Designing a minibinder for a Variovorax DUF600 family protein

Target sequence: MNDPARIPQAIFDAVSPLLEPEWVELIVDYSVDETQSDMAASYSVQKGGHLEEVAILLPQVVDGLFRDLRGSLPDRATQAFSTCRYRVTRSGSFEAEYSYDKVDWDSLLARSGWNFPDIATKRTQ

Starting binder sequence: MRRKLRIKSADPKEEAVKALRSILKEIDKIDEEKDPDKLEKKIERAEKLFREFKKELDKEPNPLRWLRFVEYVFEGLLEAYDKLEELRQ

A model of the two together, with the target as the first chain:
């Protein structure tokens, strides 16, 4: 029996202990290629009339689960996803959106300020 | 990028997680600070913590795990300098 929800459910089960009771939406942006992977995860929670975002550093097992998901999808040999946006709402619905564009890791590092020198040039004027 | 960002981790003992939590707490204090002299000191502290955090990331086997957080801190510090200039004229 192929259950298309099996791996998405396992991902949620691994992440759910990190969520607070008032969570509204969980988003995981997973990017991967033959050399590296990146998981950017957060959930939102309703506080005082606005949403707050809480970032999550996911346990390593979730990387394996996303790799399992990647291997489980219909295989057109050149069509394994490079990025997956996994979304779950408190109502219990989940969605996965895939991208197949090559991940440009160097560009991502540059834009994040990763390689920026110290920005601590003090105002001295 | 005006959203507040809090962090949860399955492994809170990791030195990089501890360093990041300290920076995020300092950014929250910066966001609330109204006195320009106190703000400047908080910015200096946050920059020191950020330098130490980046040194910890040099040791990480998968540094891209941290990309979102590095970006958030970087942008938070840029905004903090803008706020300081505003408060001083």
């Amino acid at each position: 029996m192929n259950d298309p929800a099996r791996i998405p459910q396992a991902i949620f089960d691994a992440v759910s202990p990190l969520l607070e009771p008032e969570w509204v939406e969980l988003i995981v942006d997973y990017s991967v290629d033959e050399t590296q992977s990146d998981m950017a995860a957060s959930y939102s929670v309703q506080k005082g009339g606005h949403l707050e975002e809480v970032a999550i550093l996911l346990p390593q097992v979730v990387d394996g689960l996303f790799r399992d998901l990647r291997g489980s999808l219909p295989d057109r040999a050149t069509q394994a996803f490079s990025t997956c946006r996994y979304r779950v709402t408190r109502s219990g619905s989940f969605e996965a959106e895939y991208s197949y564009d090559k991940v440009d890791w160097d560009s991502l590092l540059a834009r994040s300020g990763w390689n920026f020198p110290d920005i601590a040039t003090k105002r001295t004027q | 990028m005006r959203r507040k960002l809090r962090i949860k981790s399955a492994d809170p003992k990791e030195e990089a997680v501890k360093a990041l939590r300290s920076i995020l707490k300092e950014i929250d204090k910066i966001d609330e600070e109204k006195d320009p002299d106190k703000l400047e000191k908080k910015i200096e502290r946050a920059e020191k913590l950020f330098r130490e955090f980046k040194k910890e990331l040099d040791k990480e086997p998968n540094p891209l795990r941290w990309l979102r957080f590095v970006e958030y801190v970087f942008e938070g510090l840029l905004e903090a300098y803008d706020k300081l200039e505003e408060l001083r004229q």

All structures and binding effects here are predictions, drawn from computer-modelled interfaces rather than measurements.

What happens when the starting binder, the first baseline, receives Leu5Met in its opening loop and Leu57Tyr in helix 2?

Result: The pair is predicted to be neutral, so the baseline stays. Leu5 rested against target Ala55 and Leu57 against target Trp114, whereas their replacements only graze these residues. The binder's Phe53 and Lys54 now reach Trp114, perhaps compensating.

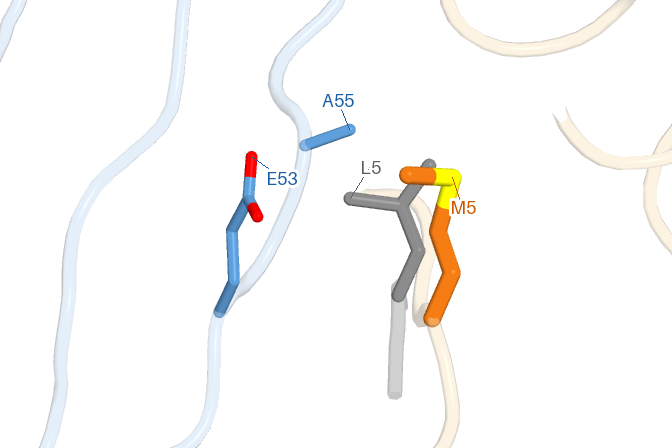
Leu5Met beside target Glu53 and Ala55, with the old side chain gray, the new one orange and target residues blue. In every panel, a dashed line is a polar contact in that particular model; the description keeps to bonds found in a majority of the models.

How does the binder fare with Ile7Met in its strand and Phe74Tyr in helix 3?

Result: This variant is predicted to be beneficial and becomes the baseline. Met7 gives up isoleucine's contact with target Leu57. Tyr74 keeps an aromatic ring against target Gly113 and Ile119, exchanging Phe116 for Ser112. The binder's Arg65 and Arg68 also gain hydrogen bonds to the target backbone, so the benefit may be partly indirect.

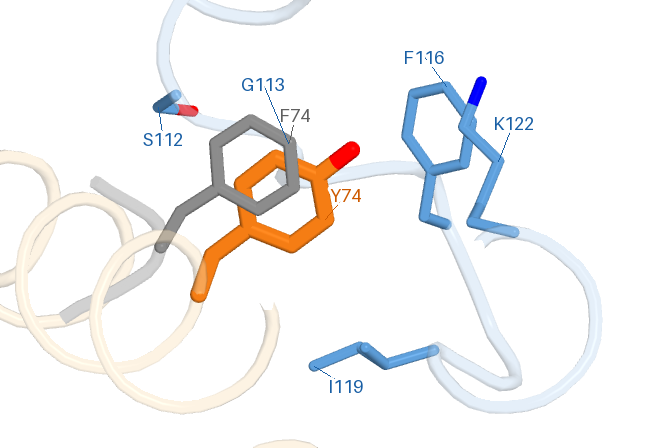
Phe74Tyr with target Ser112, Gly113, Phe116 and Ile119.

What about Leu57Gly in helix 2 with Arg68Lys in helix 3?

Result: The predicted effect is deleterious, and neither is kept. Glycine removes the side chain that covered target Trp114 and generally weakens helices. Lys68 preserves arginine's salt bridge to target Glu53 but loses its hydrogen bond to the Ala41 backbone.

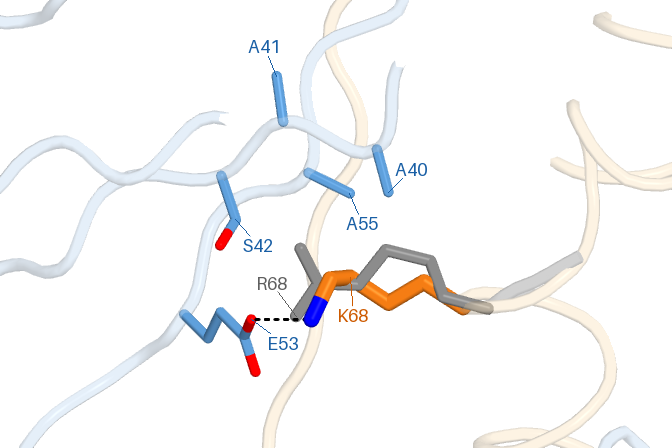
Arg68Lys with target Ala41, Ser42 and Glu53.

What if Arg68Lys is paired with Tyr81Phe, farther along helix 3?

Result: The combination is predicted to be neutral and is not adopted. Lys68 now lies against target Ala55, without either of arginine's polar links. Phe81 touches target Ile119, Ala120 and Arg123 just as tyrosine did, suggesting the hydroxyl is dispensable. Since lysine is tolerated here, Leu57Gly is the likelier cause of the previous setback.

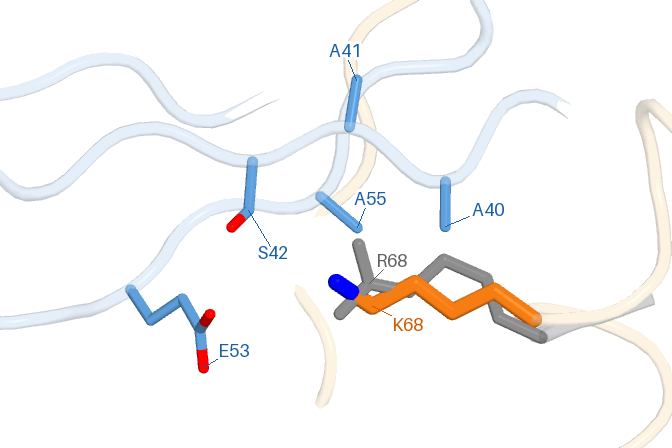
Arg68Lys with target Ala41, Glu53 and Ala55.

How do Leu64Lys and Arg68Met, both in helix 3, affect binding?

Result: They are predicted to be deleterious, leaving the baseline in place. Leu64 sat among target Gln36, Trp105 and Trp114. Lysine hydrogen-bonds to Gln36 but leaves Trp114, and its charge may suit this largely hydrophobic patch poorly. Met68 replaces arginine's polar links with nonpolar contact at target Ala40 and Ala55.

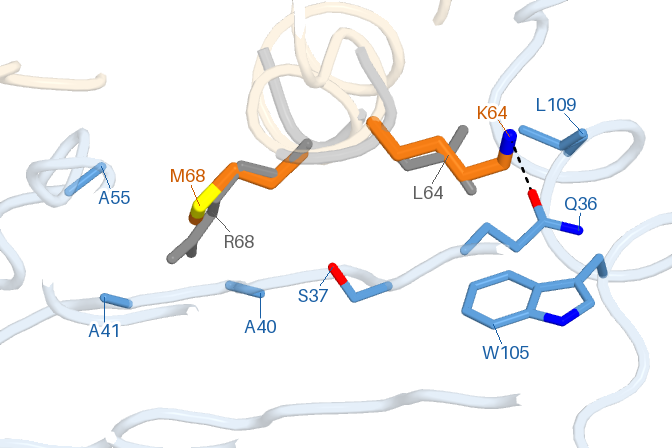
Leu64Lys and Arg68Met with target Gln36, Ala40, Ala55, Trp105 and Leu109.

What follows from Arg65Leu and Leu78Met in helix 3?

Result: A deleterious effect is predicted, and both are dropped. Leu65 touches target Met39 and Gln60, but its side chain cannot make arginine's hydrogen bond to the Leu58 backbone. Met78 moves from target Ile119 to Lys122. The binder's Arg68 also loses its polar links, so the cost may be spread across the helix.

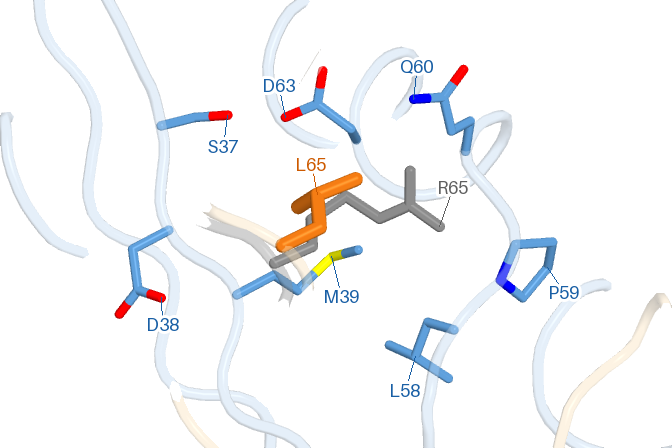
Arg65Leu with target Met39, Leu58 and Gln60.

What do Arg3Tyr and Ala10Phe do in the loops flanking the binder's strand?

Result: Their predicted effect is neutral, and the baseline stands. Tyr3 trades a salt bridge with target Glu53 for contact with Glu53 and Ala55, while Phe10 meets target Leu57 instead of Leu18. A salt bridge to target Glu52 passes from the binder's Arg6 to Lys4, suggesting this end can rearrange at little cost.

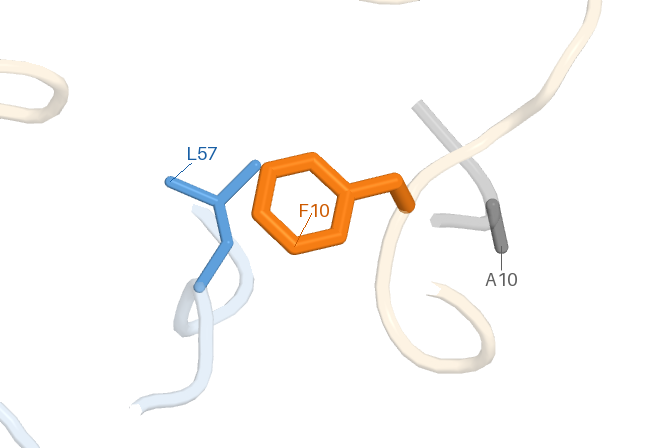
Ala10Phe beside target Leu57, with the old binder laid onto the new pose.

How does helix 2 respond to Glu47Asp and Arg51Gln?

Result: The variant is predicted to be deleterious and is set aside. The shorter Asp47 loses glutamate's hydrogen bond to the backbone of target Ala120, yet remains near the like-charged Asp118. Gln51 bonds to the target's Pro117 backbone, where arginine had no stable partner, but that apparently does not compensate.

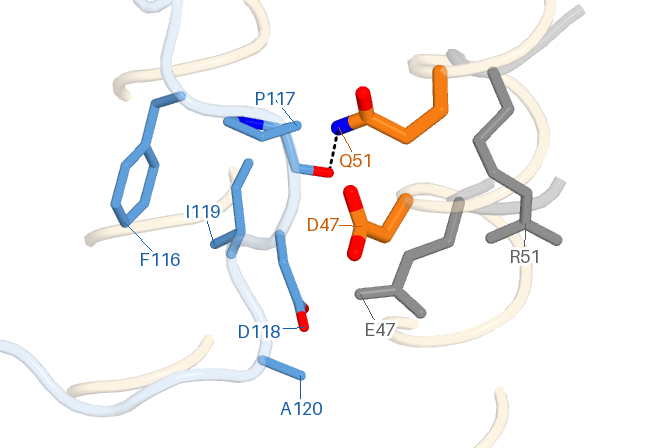
Glu47Asp and Arg51Gln with target Pro117, Asp118 and Ala120.

What of Asp11Glu, in the loop after the strand, with Arg51Met in helix 2?

Result: These are predicted to be neutral and are not carried forward. Neither position holds a lasting contact with the target before or after, which probably explains the tolerance.

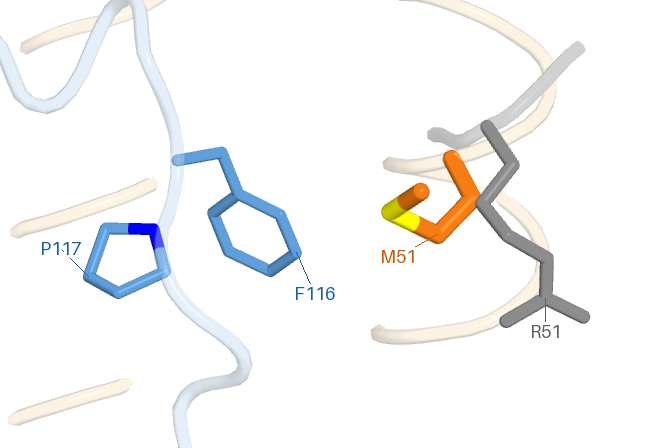
Arg51Met with target Phe116 and Pro117.

What comes of placing Arg65Glu and Leu77Tyr in helix 3?

Result: The pair is predicted to be strongly deleterious and is discarded. No reliable bound arrangement emerges, so the new contacts are unknown. Glutamate reverses the charge and cannot donate arginine's hydrogen bond to the backbone of target Leu58, while tyrosine adds bulk where leucine met target Ile119. Either could be responsible.

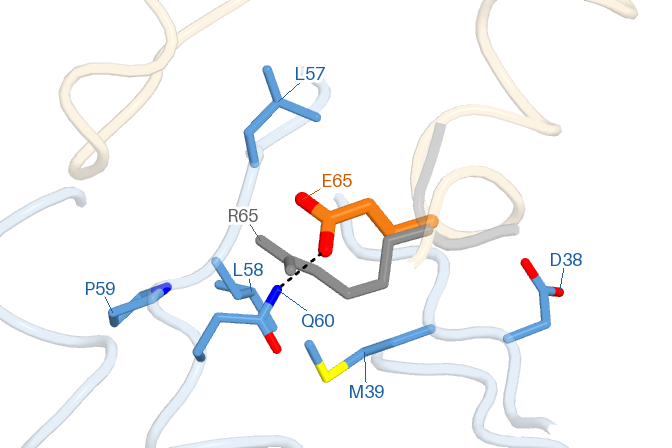
Arg65Glu with target Asp38, Leu58 and Gln60.

How does Arg51Asn in helix 2 combine with Leu67Met in helix 3?

Result: The prediction is deleterious, so the baseline holds. Asn51, like arginine, finds no steady partner. Met67 keeps leucine's contacts with target Leu108 and Ser112 but loses Trp114, as does the binder's Leu64. Poorer cover of that ring is a plausible cause, though asparagine also tends to destabilize helices.

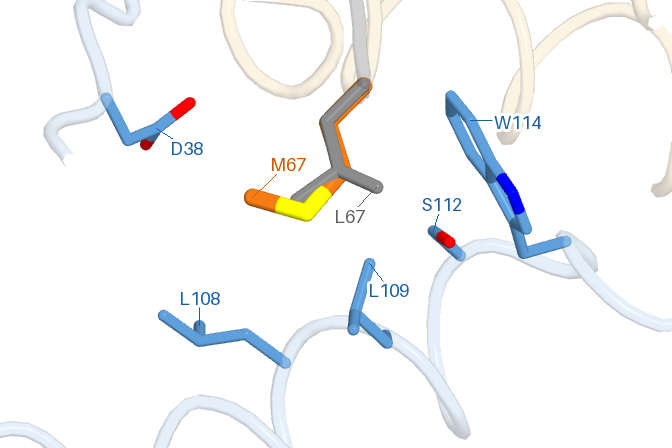
Leu67Met with target Leu108, Ser112 and Trp114.

What happens with Arg6Trp in the strand and Glu47Asp in helix 2?

Result: Together they are predicted to be deleterious, and neither stays. Trp6 retains the backbone pairing with target Ala55 and the contact with Val54, but forfeits arginine's salt bridges to Glu20 and Glu52. Asp47 again loses the bond to target Ala120. Both losses may matter.

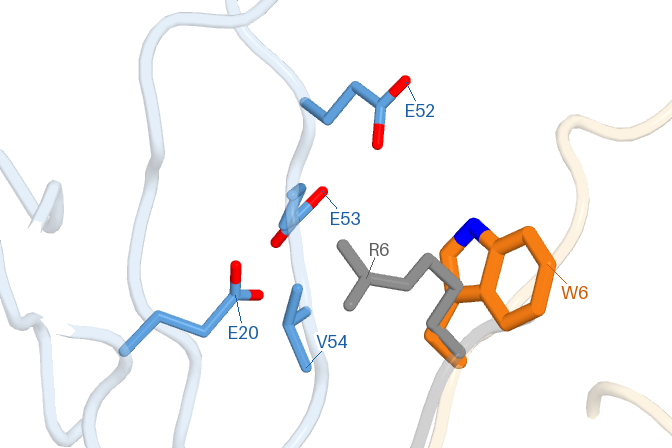
Arg6Trp with target Glu20, Glu52 and Val54.

What is the effect of Asn62Leu, in the loop before helix 3, with Val70Trp in that helix?

Result: It is predicted to be deleterious, and the baseline is retained. Leu62 swaps a hydrogen bond to target Ser37 for contact with Gln36 and Leu109. Trp70 keeps valine's contact with target Trp114, adding Phe116 and a bond to the Gly113 backbone. However, the binder's Leu64 leaves Trp114 and Arg65 loses its backbone bond, so the added bulk may displace the helix.

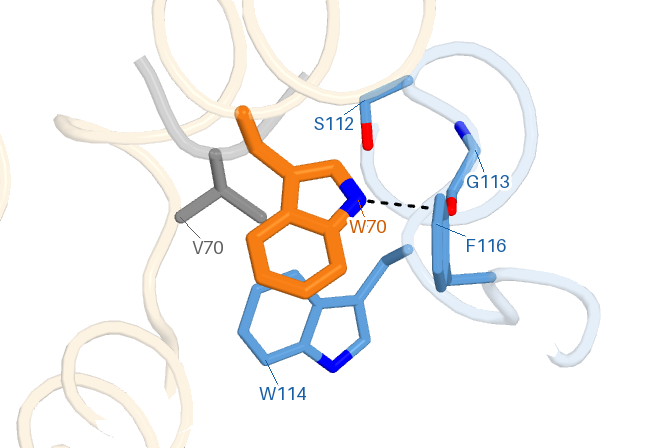
Val70Trp with target Gly113, Trp114 and Phe116.

Where do Phe50Arg in helix 2 and Arg68Gln in helix 3 lead?

Result: The pair is predicted to be beneficial and forms the new baseline. Arg50 keeps phenylalanine's contact with target Ile119 and adds hydrogen bonds to the Gly113 and Phe116 backbone. Gln68 gives up the salt bridge to target Glu53, but keeps the Ala41 backbone bond, adds another to Ile56 and touches Ala40. Both seem suited to exposed backbone, though their contributions cannot be separated.

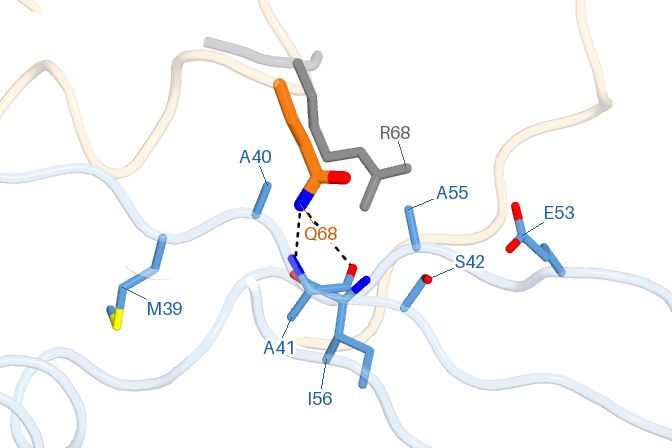
Arg68Gln with target Ala40, Ala41, Glu53 and Ile56.

What if Arg50Ser in helix 2 accompanies Leu64Phe in helix 3?

Result: This variant is predicted to be deleterious and goes no further. Serine appears too short to reach the target, losing Ile119 and arginine's backbone bonds. Phe64 gains target Asp38 and Leu109 but, like lysine earlier, loses leucine's contact with Trp114.

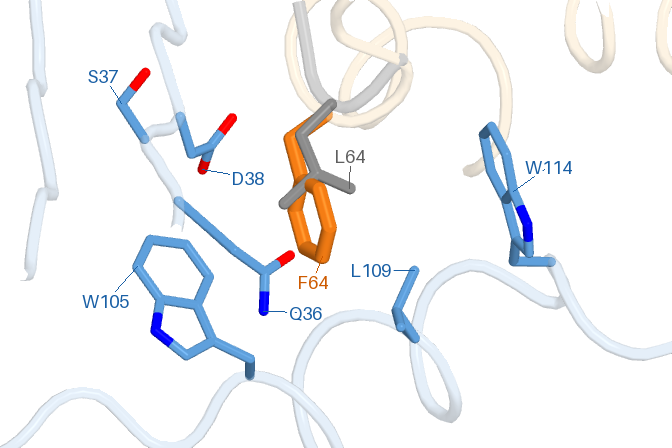
Leu64Phe with target Asp38, Trp105, Leu109 and Trp114.

How do Lys8Leu in the strand and Lys54Asp in helix 2 perform?

Result: Their effect is predicted to be deleterious, so both lysines stay. Leu8 touches target Tyr43 and Ile56, but the backbone pairing with target Leu57 disappears. Asp54 only brushes target Pro117, and its short acidic side chain cannot donate lysine's hydrogen bonds to the Trp114 and Phe116 backbone.

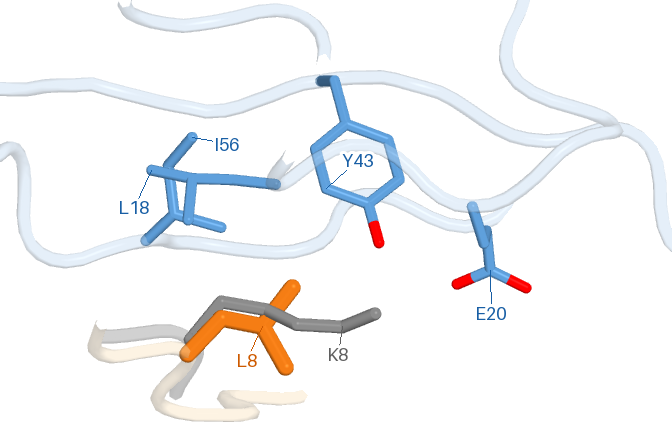
Lys8Leu with target Tyr43 and Ile56.

What do Trp66Phe and Glu71Asp bring to helix 3?

Result: They are predicted to be beneficial, and both join the baseline. The smaller Phe66 still rests against target Leu57. Asp71 keeps contact with target Ser112 but loses glutamate's salt bridge to Arg111. Elsewhere, the binder's Lys8, Ala10 and Arg50 settle against target Tyr43, Leu18 and Phe116, respectively. The contacts at the substituted positions do not explain the gain.

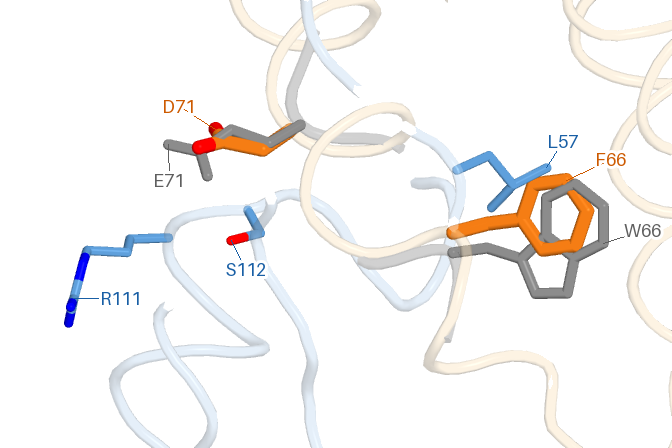
Glu71Asp and Trp66Phe with target Leu57, Arg111 and Ser112.

Which design is best overall? It is this last baseline, which carries Ile7Met, Phe50Arg, Trp66Phe, Arg68Gln, Glu71Asp and Phe74Tyr. It is predicted to bind far better than the starting design, with a confidently modelled interface.

Final binder sequence: MRRKLRMKSADPKEEAVKALRSILKEIDKIDEEKDPDKLEKKIERAEKLRREFKKELDKEPNPLRFLQFVDYVYEGLLEAYDKLEELRQ

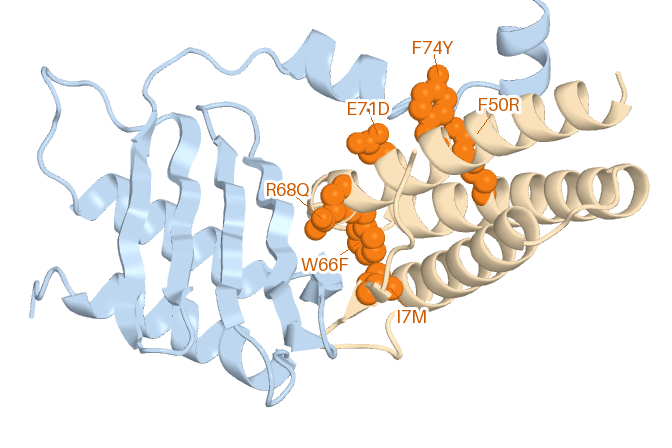
The whole final complex, with the target pale blue, the binder pale orange and side chains that differ from the start as orange spheres.

What does this target want from a binder? The predictions favor a strand that pairs with the backbone of target Ala55 and Leu57. Along it, binder Arg6 supplies positive charge for target Glu20 and Glu52, and Lys8 hydrogen-bonds to target Leu18 and Tyr43. The binder's aromatic Phe66 and Phe69 cover the side chain of target Leu57.

They also favor moderately sized hydrophobic side chains around target Trp114: binder Leu57, Leu64, Leu67 and Val70. Farther along, binder Tyr74, Leu77, Leu78 and an aromatic ring at 81 cover target Ile119, while the acidic Asp82 and Glu85 pair with target Arg123. Exposed target backbone is best served by long hydrogen-bond donors, with binder Arg50 reaching the loop around Pro117, Arg65 reaching Leu58 and Gln68 reaching Ile56.

Because substitutions came in pairs, the cautions are inferences. The predictions argue against shortening binder positions 47, 50 or 54, placing glycine at 57, replacing the basic residues at 6, 8 or 65, and disturbing the fit around target Trp114 with charge or bulk. Above all, they disfavor combining an acid at 65 with tyrosine at 77.